A binder for this site on the nitrogenase/oxidoreductase component 1 domain-containing protein of a Methanosarcinales archaeon has to satisfy mixed chemistry. Nonpolar helical side chains lie beside loops with exposed backbone groups, and charges of both signs are scattered around them. All structures and effects on binding described here come from computer prediction, and none has been measured in a laboratory.

The target sequence is: MIAGACPIGVENTDLFLDNVSELTGRPVPVELRQNRGRLIDAIIDVQFKVAQKKVAIFADPDVASGMARFVHELWMDPAIVATGTESKEFVKDVQAIASQTGHEIEIIPGCDLYELHEAIKRVGVDLLMGNTHGKVIADDEKIAFARLGFPVYDRVGYQRIPIIGYNGGINLVDRIANAILDHGDA

The starting design, a 92-residue minibinder, is: SEEIEELIEEIAELAGGGGDIDMEELAELIEELPELGKKTKDSEEADKVVDALVDIVFFLEENGSGDEELQMEIFRDVMSYLKEYKRRKKHQ

Structure prediction before any mutation:
């Protein structure tokens, strides 16, 4: 991947924008720095709600690896990072994240829903992030569920909410924190 | 090429129309423009393509526009071109 990971979260977006700036000689607009500050504030605001919770991520390779780093930024543990696609690049990207952050990550390329479910039973997580097919797994295992990626059939508006960049990060913070809170209320 | 210039102008008109732009039309233009940029051998045209794509990236991040699917589509098309653009710049 040129210029770093998918720009989900603080570090990934920083890296993406810095690489774009380097390639083009164009400065990053000041408005984006303001958005970065808002994302950091949002992360701090939810820390006590989400810290140390274990997350399983099932998404397209670029989104899954980006989300793994962002989950770490939320003081959470990206315990399972899986994608339906066979990809050596995905494995390398998530291995780098594990090395940089110290998390023990089960990395599953070419993952189907059966394998995902078995990994969740083996590892144990507090939250599953995935599409509508993952909801059944979350319900069966009695864990929180945050919708990510496609398809999303059982709710309206999730796919209409951006996840890229600093603004997208704020939306994801809210989505993750609310999924955990909603599950705790049940 | 005139085709690349026309696409860049259409993107500028969409982005310059204020905060309520047609994101589906924008995604279609962003899908087409990087492919034309990959085919051109004119380094000035390649530079113009990257500038237009970066304008869109900054616009989307400043305004929080679009949805998850459309933004990911745009991002992936932009990243595909940036990879080729970086490769070309290395050989200049």
């Amino acid at each position: 991947m040129i210029a770093g990971a998918c720009p989900i979260g603080v570090e990934n977006t920083d890296l993406f924008l810095d690489n774009v700036s380097e390639l083009t000689g164009r400065p990053v607009p000041v408005e984006l720095r303001q958005n970065r500050g808002r994302l950091i504030d949002a992360i701090i605001d939810v820390q006590f709600k989400v810290a140390q919770k274990k997350v399983a991520i099932f998404a397209d390779p670029d989104v899954a690896s980006g989300m793994a780093r962002f989950v770490h930024e939320l003081w959470m543990d990206p315990a399972i990072v899986a994608t339906g696609t066979e990809s050596k690049e995905f494995v390398k990207d998530v291995q780098a994240i594990a090395s940089q952050t110290g998390h023990e990550i089960e990395i599953i390329p070419g993952c189907d829903l059966y394998e995902l479910h078995e990994a969740i039973k083996r590892v144990g997580v507090d939250l599953l992030m995935g599409n509508t097919h993952g909801k059944v797994i979350a319900d069966d295992e009695k864990i929180a569920f945050a919708r990510l990626g496609f398809p999303v059939y059982d709710r309206v508006g999730y796919q209409r909410i951006p996840i890229i960049g600093y603004n997208g990060g704020i939306n994801l913070v809210d989505r993750i924190a609310n999924a955990i809170l909603d599950h705790g209320d049940a | 090429s005139e085709e690349i210039e026309e696409l860049i102008e259409e993107i500028a008109e969409l982005a310059g129309g204020g905060g309520d732009i047609d994101m589906e039309e924008l995604a279609e233009l962003i899908e087409e423009l990087p492919e034309l940029g990959k085919k051109t051998k004119d380094s000035e045209e390649a530079d113009k393509v990257v500038d237009a794509l970066v304008d869109i990236v900054f616009f989307l991040e400043e305004n929080g526009s679009g949805d998850e699917e459309l933004q990911m589509e745009i991002f992936r098309d932009v990243m595909s071109y940036l990879k080729e653009y970086k490769r070309r710049k290395k050989h200049q």

The binder meets the target mainly through its third and fourth helices. Each round mutates the working design, meaning the best one so far, and is judged against it.

Round 1 puts leucine in place of Glu62 and glutamate in place of Asp67, and the pair is predicted to be harmless. In helix 3, Leu62 keeps the contacts with target Glu31 and Leu32 while removing a negative charge near Glu31. The loop residue at 67 still lies against target Gln159 and Arg160. Relieving the like-charge pairing brings no evident net gain, and neither mutation is kept.

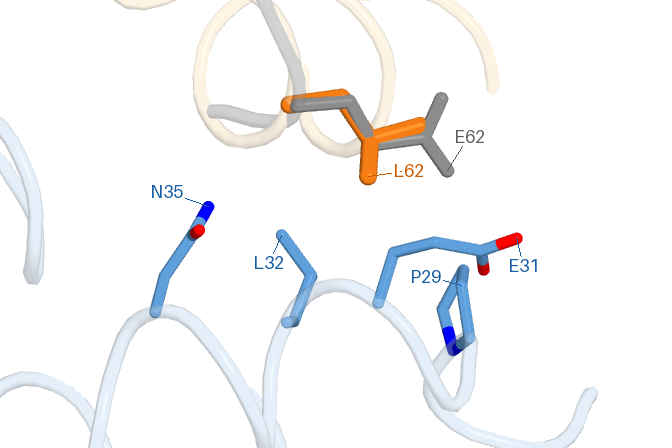
Leucine (orange) in place of binder Glu62 (gray), with target Pro29, Glu31, Leu32 and Asn35 in blue. Dashes in these pictures mark polar contacts in a single prediction; the text goes by what most predictions agree on, which may be fewer bonds.

In round 2, tryptophan in place of Tyr85 is predicted to destabilize the complex. The tyrosine, in helix 4, only grazes target Leu23. Tryptophan rests against target Thr24, but binder Met79 and Leu82 both lose contact with target Ile2. The larger ring may disturb packing along the helix, and Tyr85 stays.

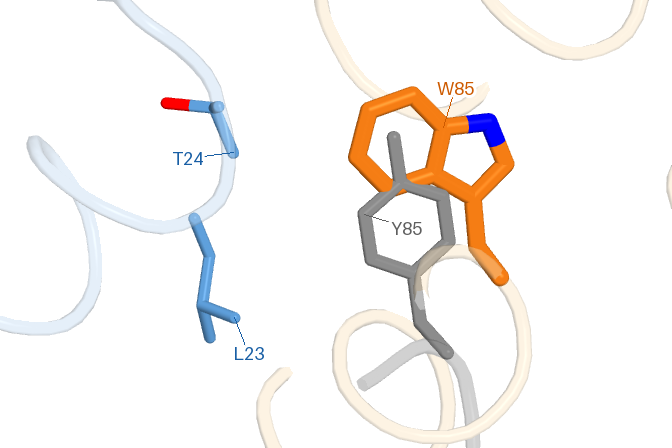
Tryptophan in place of binder Tyr85, beside target Leu23 and Thr24.

Round 3 tests lysine in place of Arg76, which is computed to be favorable. The arginine, in helix 4, forms salt bridges with target Asp60 and Asp62, whereas lysine pairs only with Asp62. The binder also shifts, bringing its Val54 against target Thr24 and its Glu61 against target Leu17. Binder Glu62 moves away from the charge of target Glu31, and its backbone takes over from that of Glu61 in hydrogen bonding to target Asn167. The benefit plausibly comes from this repositioning. Lys76 enters the working design.

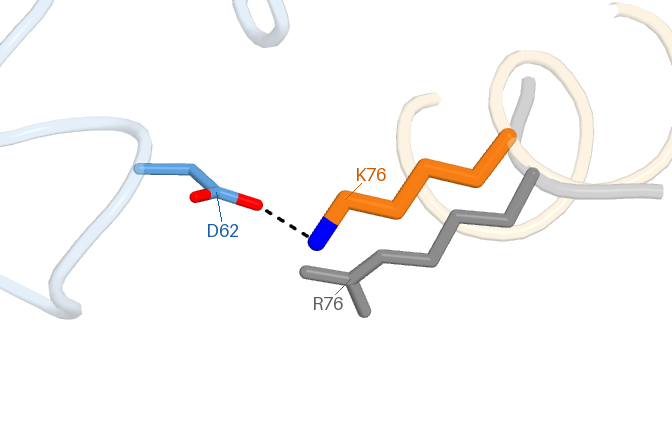
Lysine in place of binder Arg76 near target Asp62, with the earlier binder overlaid on the new pose.

With isoleucine in place of Glu62, the round 4 design is expected to be a weaker binder. Glu62 touches target Leu32 and bonds through its backbone to target Asn167. Isoleucine adds contact with target Pro29 and Glu31, but that bond reverts to binder Glu61, and the binder shifts and gives up the recently gained packing of Val54 and Glu61. A side chain branched next to the backbone may fit this helical position poorly. The mutation is dropped.

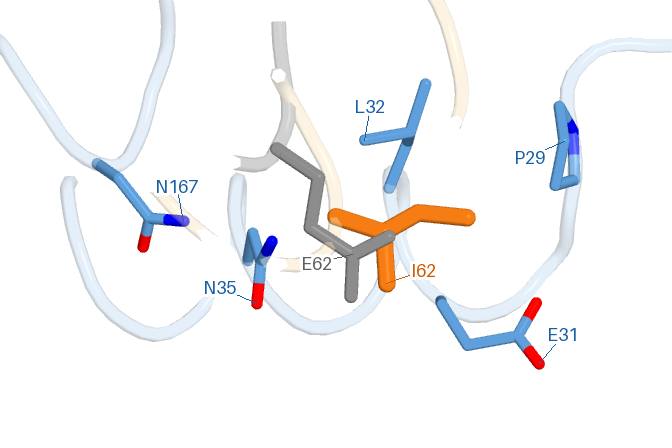
Isoleucine in place of binder Glu62, among target Pro29, Glu31, Leu32, Asn35 and Asn167.

Round 5 combines isoleucine in place of Glu62 with valine in place of Ser65, and the result is computed to be unfavorable. Isoleucine makes the same trade as before. In the loop, Ser65 brushes target Pro162 and Ile163, while valine finds no consistent partner. Valine therefore does not rescue the isoleucine, and both are discarded.

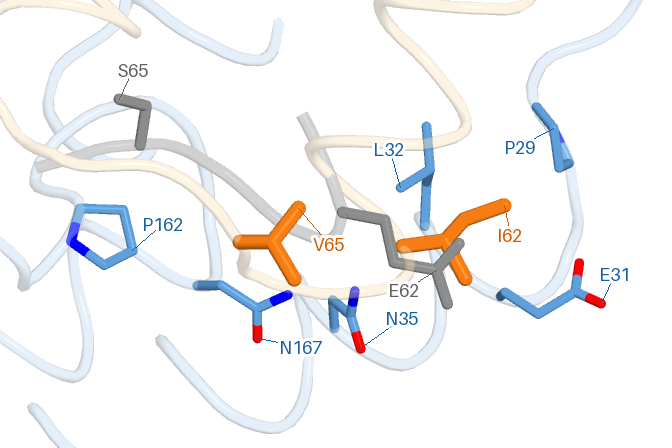
Isoleucine in place of binder Glu62 and valine in place of Ser65, with target Pro29, Glu31, Leu32, Pro162 and Asn167.

In round 6, asparagine in place of Glu68 is predicted to stabilize the complex. Near the start of helix 4, the glutamate simply lies against target Ile163 and Ile164. Asparagine hydrogen bonds to the backbone of target Gln159, Ile161 and Ile163, and nestles against Pro162 and Ile163. Its short, neutral amide can both donate and accept hydrogen bonds, which probably suits this exposed backbone better than a carboxylate that only accepts them. Asn68 is carried forward.

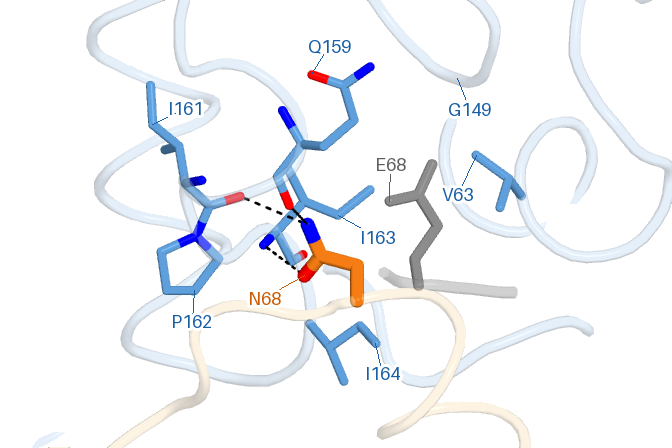
Asparagine in place of binder Glu68, with target Gln159, Ile161, Pro162, Ile163 and Ile164.

Round 7 introduces tyrosine in place of Phe58 and phenylalanine in place of Met79, together computed to be neutral. In helix 3, Tyr58 retains target Leu17, Val20, Pro29 and Leu32, reaches Pro27 and Val28, and hydrogen bonds to the backbone of Arg26. In helix 4, Phe79 adds target Met1 and Leu23 to Phe16 and Asn19. The contacts do not explain why these additions yield nothing, and the working design is unchanged.

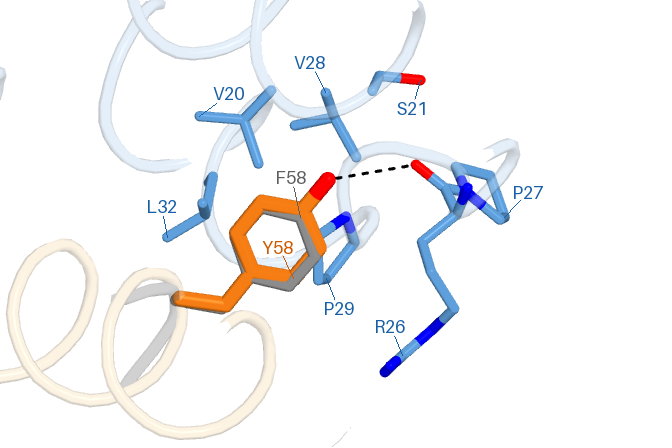
Tyrosine in place of binder Phe58, with target Val20, Arg26, Pro27, Val28, Pro29 and Leu32.

Glutamine in place of Glu6 and lysine in place of Gly19, in round 8, are predicted to be harmless. The positions lie in helix 1 and a loop, and neither engages the target before or after, which fits the lack of effect. They are not adopted.

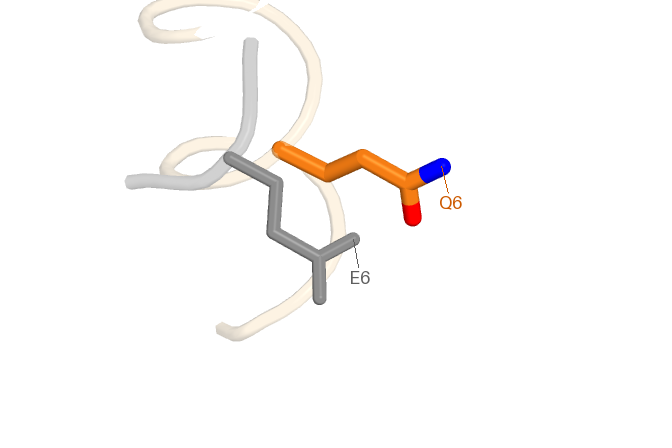
Glutamine in place of binder Glu6, with no target residue near enough to draw.

Round 9 pairs arginine in place of Asp55 with leucine in place of Glu62, giving a design expected to bind about equally well. In helix 3, Arg55 forfeits the salt bridge to target Arg26, and binder Asp51 and Val54 also lose contacts with that residue. A new hydrogen bond to it from the backbone of binder Asp47 may compensate. Leu62, unlike isoleucine, preserves the backbone bond to target Asn167. Neither mutation is retained.

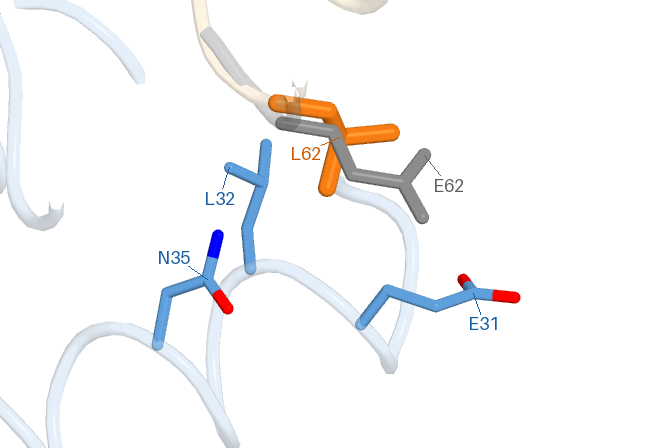
Leucine in place of binder Glu62, next to target Glu31, Leu32 and Asn35.

In round 10, tyrosine in place of Val57 and glutamine in place of Gly66 are predicted to destabilize the complex severely. Position 57 in helix 3 still meets target Phe16, and loop position 66 still skims target Gln159 and Arg160. Although helix 4 gains some contacts, binder Val54 loses target Thr24 and Arg26, and binder Phe58 loses target Leu17. The bulky tyrosine may wedge helix 3 away, but the two mutations are not tested separately. Both are rejected.

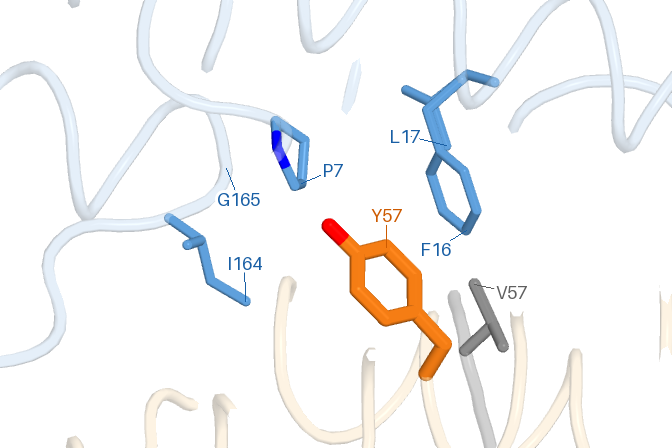
Tyrosine in place of binder Val57, with target Pro7, Phe16, Leu17, Ile164 and Gly165.

Round 11 puts proline in place of Gly66 and is computed to be neutral. Like glycine, proline makes only glancing contact with target Gln159 and Arg160. The loop seems to tolerate a stiffer residue, but the working design stays as it is.

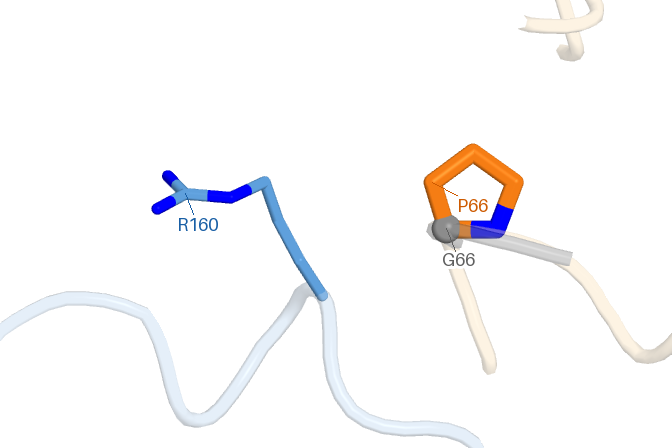
Proline in place of binder Gly66, near target Arg160.

Round 12 joins valine in place of Ile56 to proline in place of Gly66, and the combination is predicted to be helpful. Position 56 in helix 3 has no lasting target contact with either side chain, and position 66 remains peripheral. Since proline alone is neutral, the gain appears to need valine, by itself or together with proline. The interface contacts offer no reason for it. Both mutations join the working design.

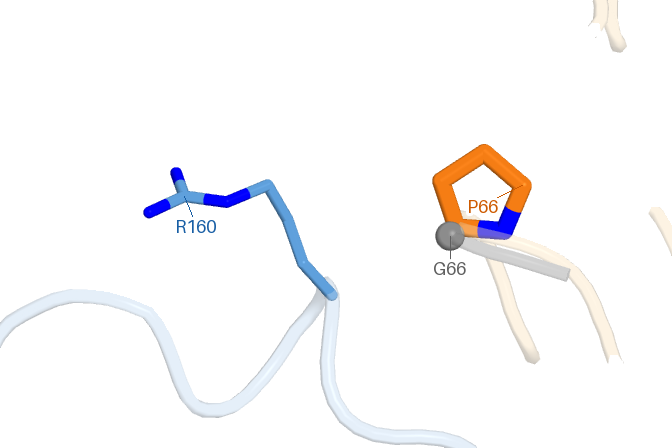
Proline in place of binder Gly66, shown with target Arg160.

Phenylalanine in place of Asp67, in round 13, is predicted to be harmful. The loop aspartate lightly touches target Gln159, whereas phenylalanine settles against nothing on the target. Elsewhere, binder Met72 gains target Val63 and binder Phe58 loses target Arg26. A nonpolar ring without a partner may be a liability here, and Asp67 remains.

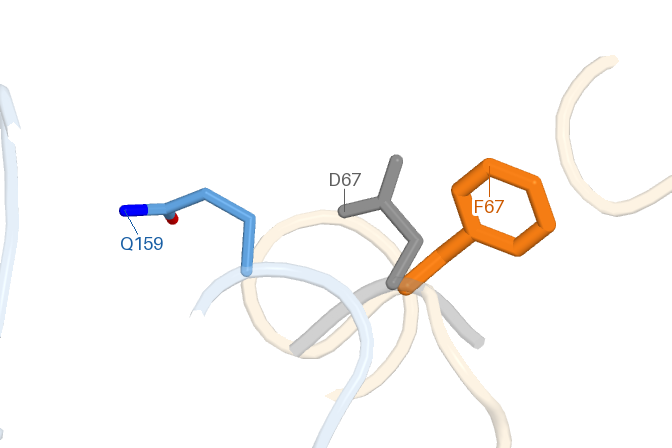
Phenylalanine in place of binder Asp67, near target Gln159.

Round 14 tries isoleucine in place of Glu62 on the updated working design, and it is again computed to be unfavorable. It removes the like-charge pairing with target Glu31 and reaches Pro29, but once more loses the backbone bond to Asn167. Binder Asn68 also loses its bond to target Ile161, while gaining a backbone bond to Gln159. Given the tolerance for leucine, shape is a likelier cause than loss of charge. Glu62 is kept.

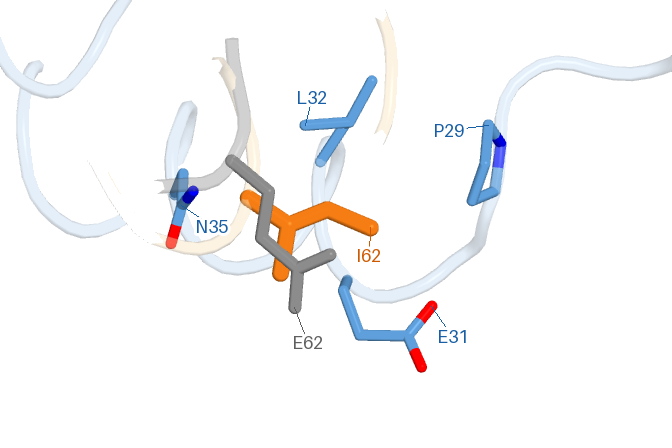
Isoleucine in place of binder Glu62, with target Pro29, Glu31, Leu32 and Asn35.

In round 15, leucine in place of Glu61 is predicted to be harmless. Both side chains reach from helix 3 to target Leu17 and Leu32. Leucine gives up target Gly165 and a hydrogen bond to the backbone of Tyr166, but gains Phe16. Nonpolar packing may offset the lost bond, and the mutation is not taken up.

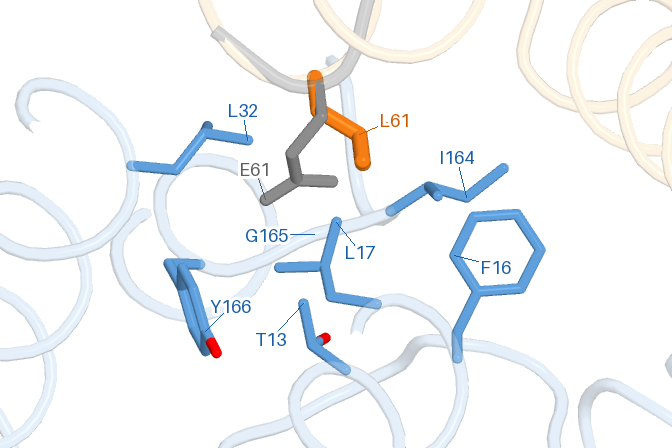
Leucine in place of binder Glu61, among target Phe16, Leu17, Leu32, Gly165 and Tyr166.

The best design overall is that of round 12, which carries Val56, Pro66, Asn68 and Lys76 and is expected to be a far stronger binder than the starting design.

Its sequence is: SEEIEELIEEIAELAGGGGDIDMEELAELIEELPELGKKTKDSEEADKVVDALVDVVFFLEENGSPDNELQMEIFKDVMSYLKEYKRRKKHQ

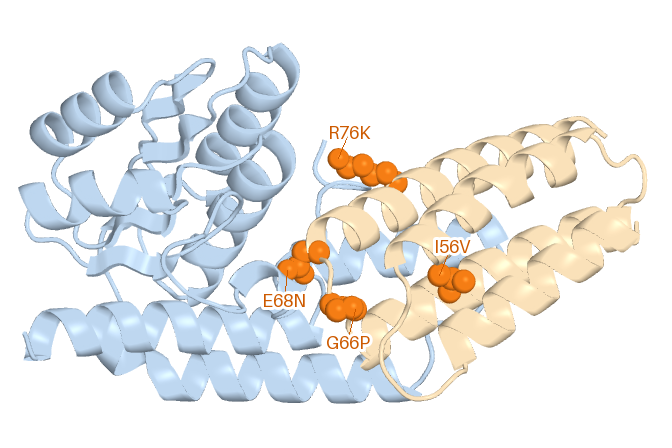
The final complex, with the target in pale blue, the binder in pale orange and the side chains that differ from the start as orange spheres.

For this target, the predictions favor a nonpolar binder face with a few well-placed polar groups. Binder Val50, Val54, Val57 and Phe58 cover target Phe16, Leu17, Val20 and Thr24, while binder Met72, Phe75, Met79 and Leu82 extend the patch to target Pro7, Ile164 and Leu23. The clearest preferences are asparagine at binder position 68, facing the backbone of target Ile161 and Ile163, and lysine rather than arginine at 76, facing target Asp62. Valine at 56 with proline at 66 is also favored, despite little target contact.

Position 61 accepts glutamate or leucine, as does 62 in the pairs tested, and the salt bridge from binder Asp55 to target Arg26 appears dispensable. The predictions disfavor isoleucine at 62, phenylalanine at 67, tryptophan at 85 and, above all, tyrosine at 57 combined with glutamine at 66. Added bulk and extra contacts do not in themselves improve predicted binding at this site.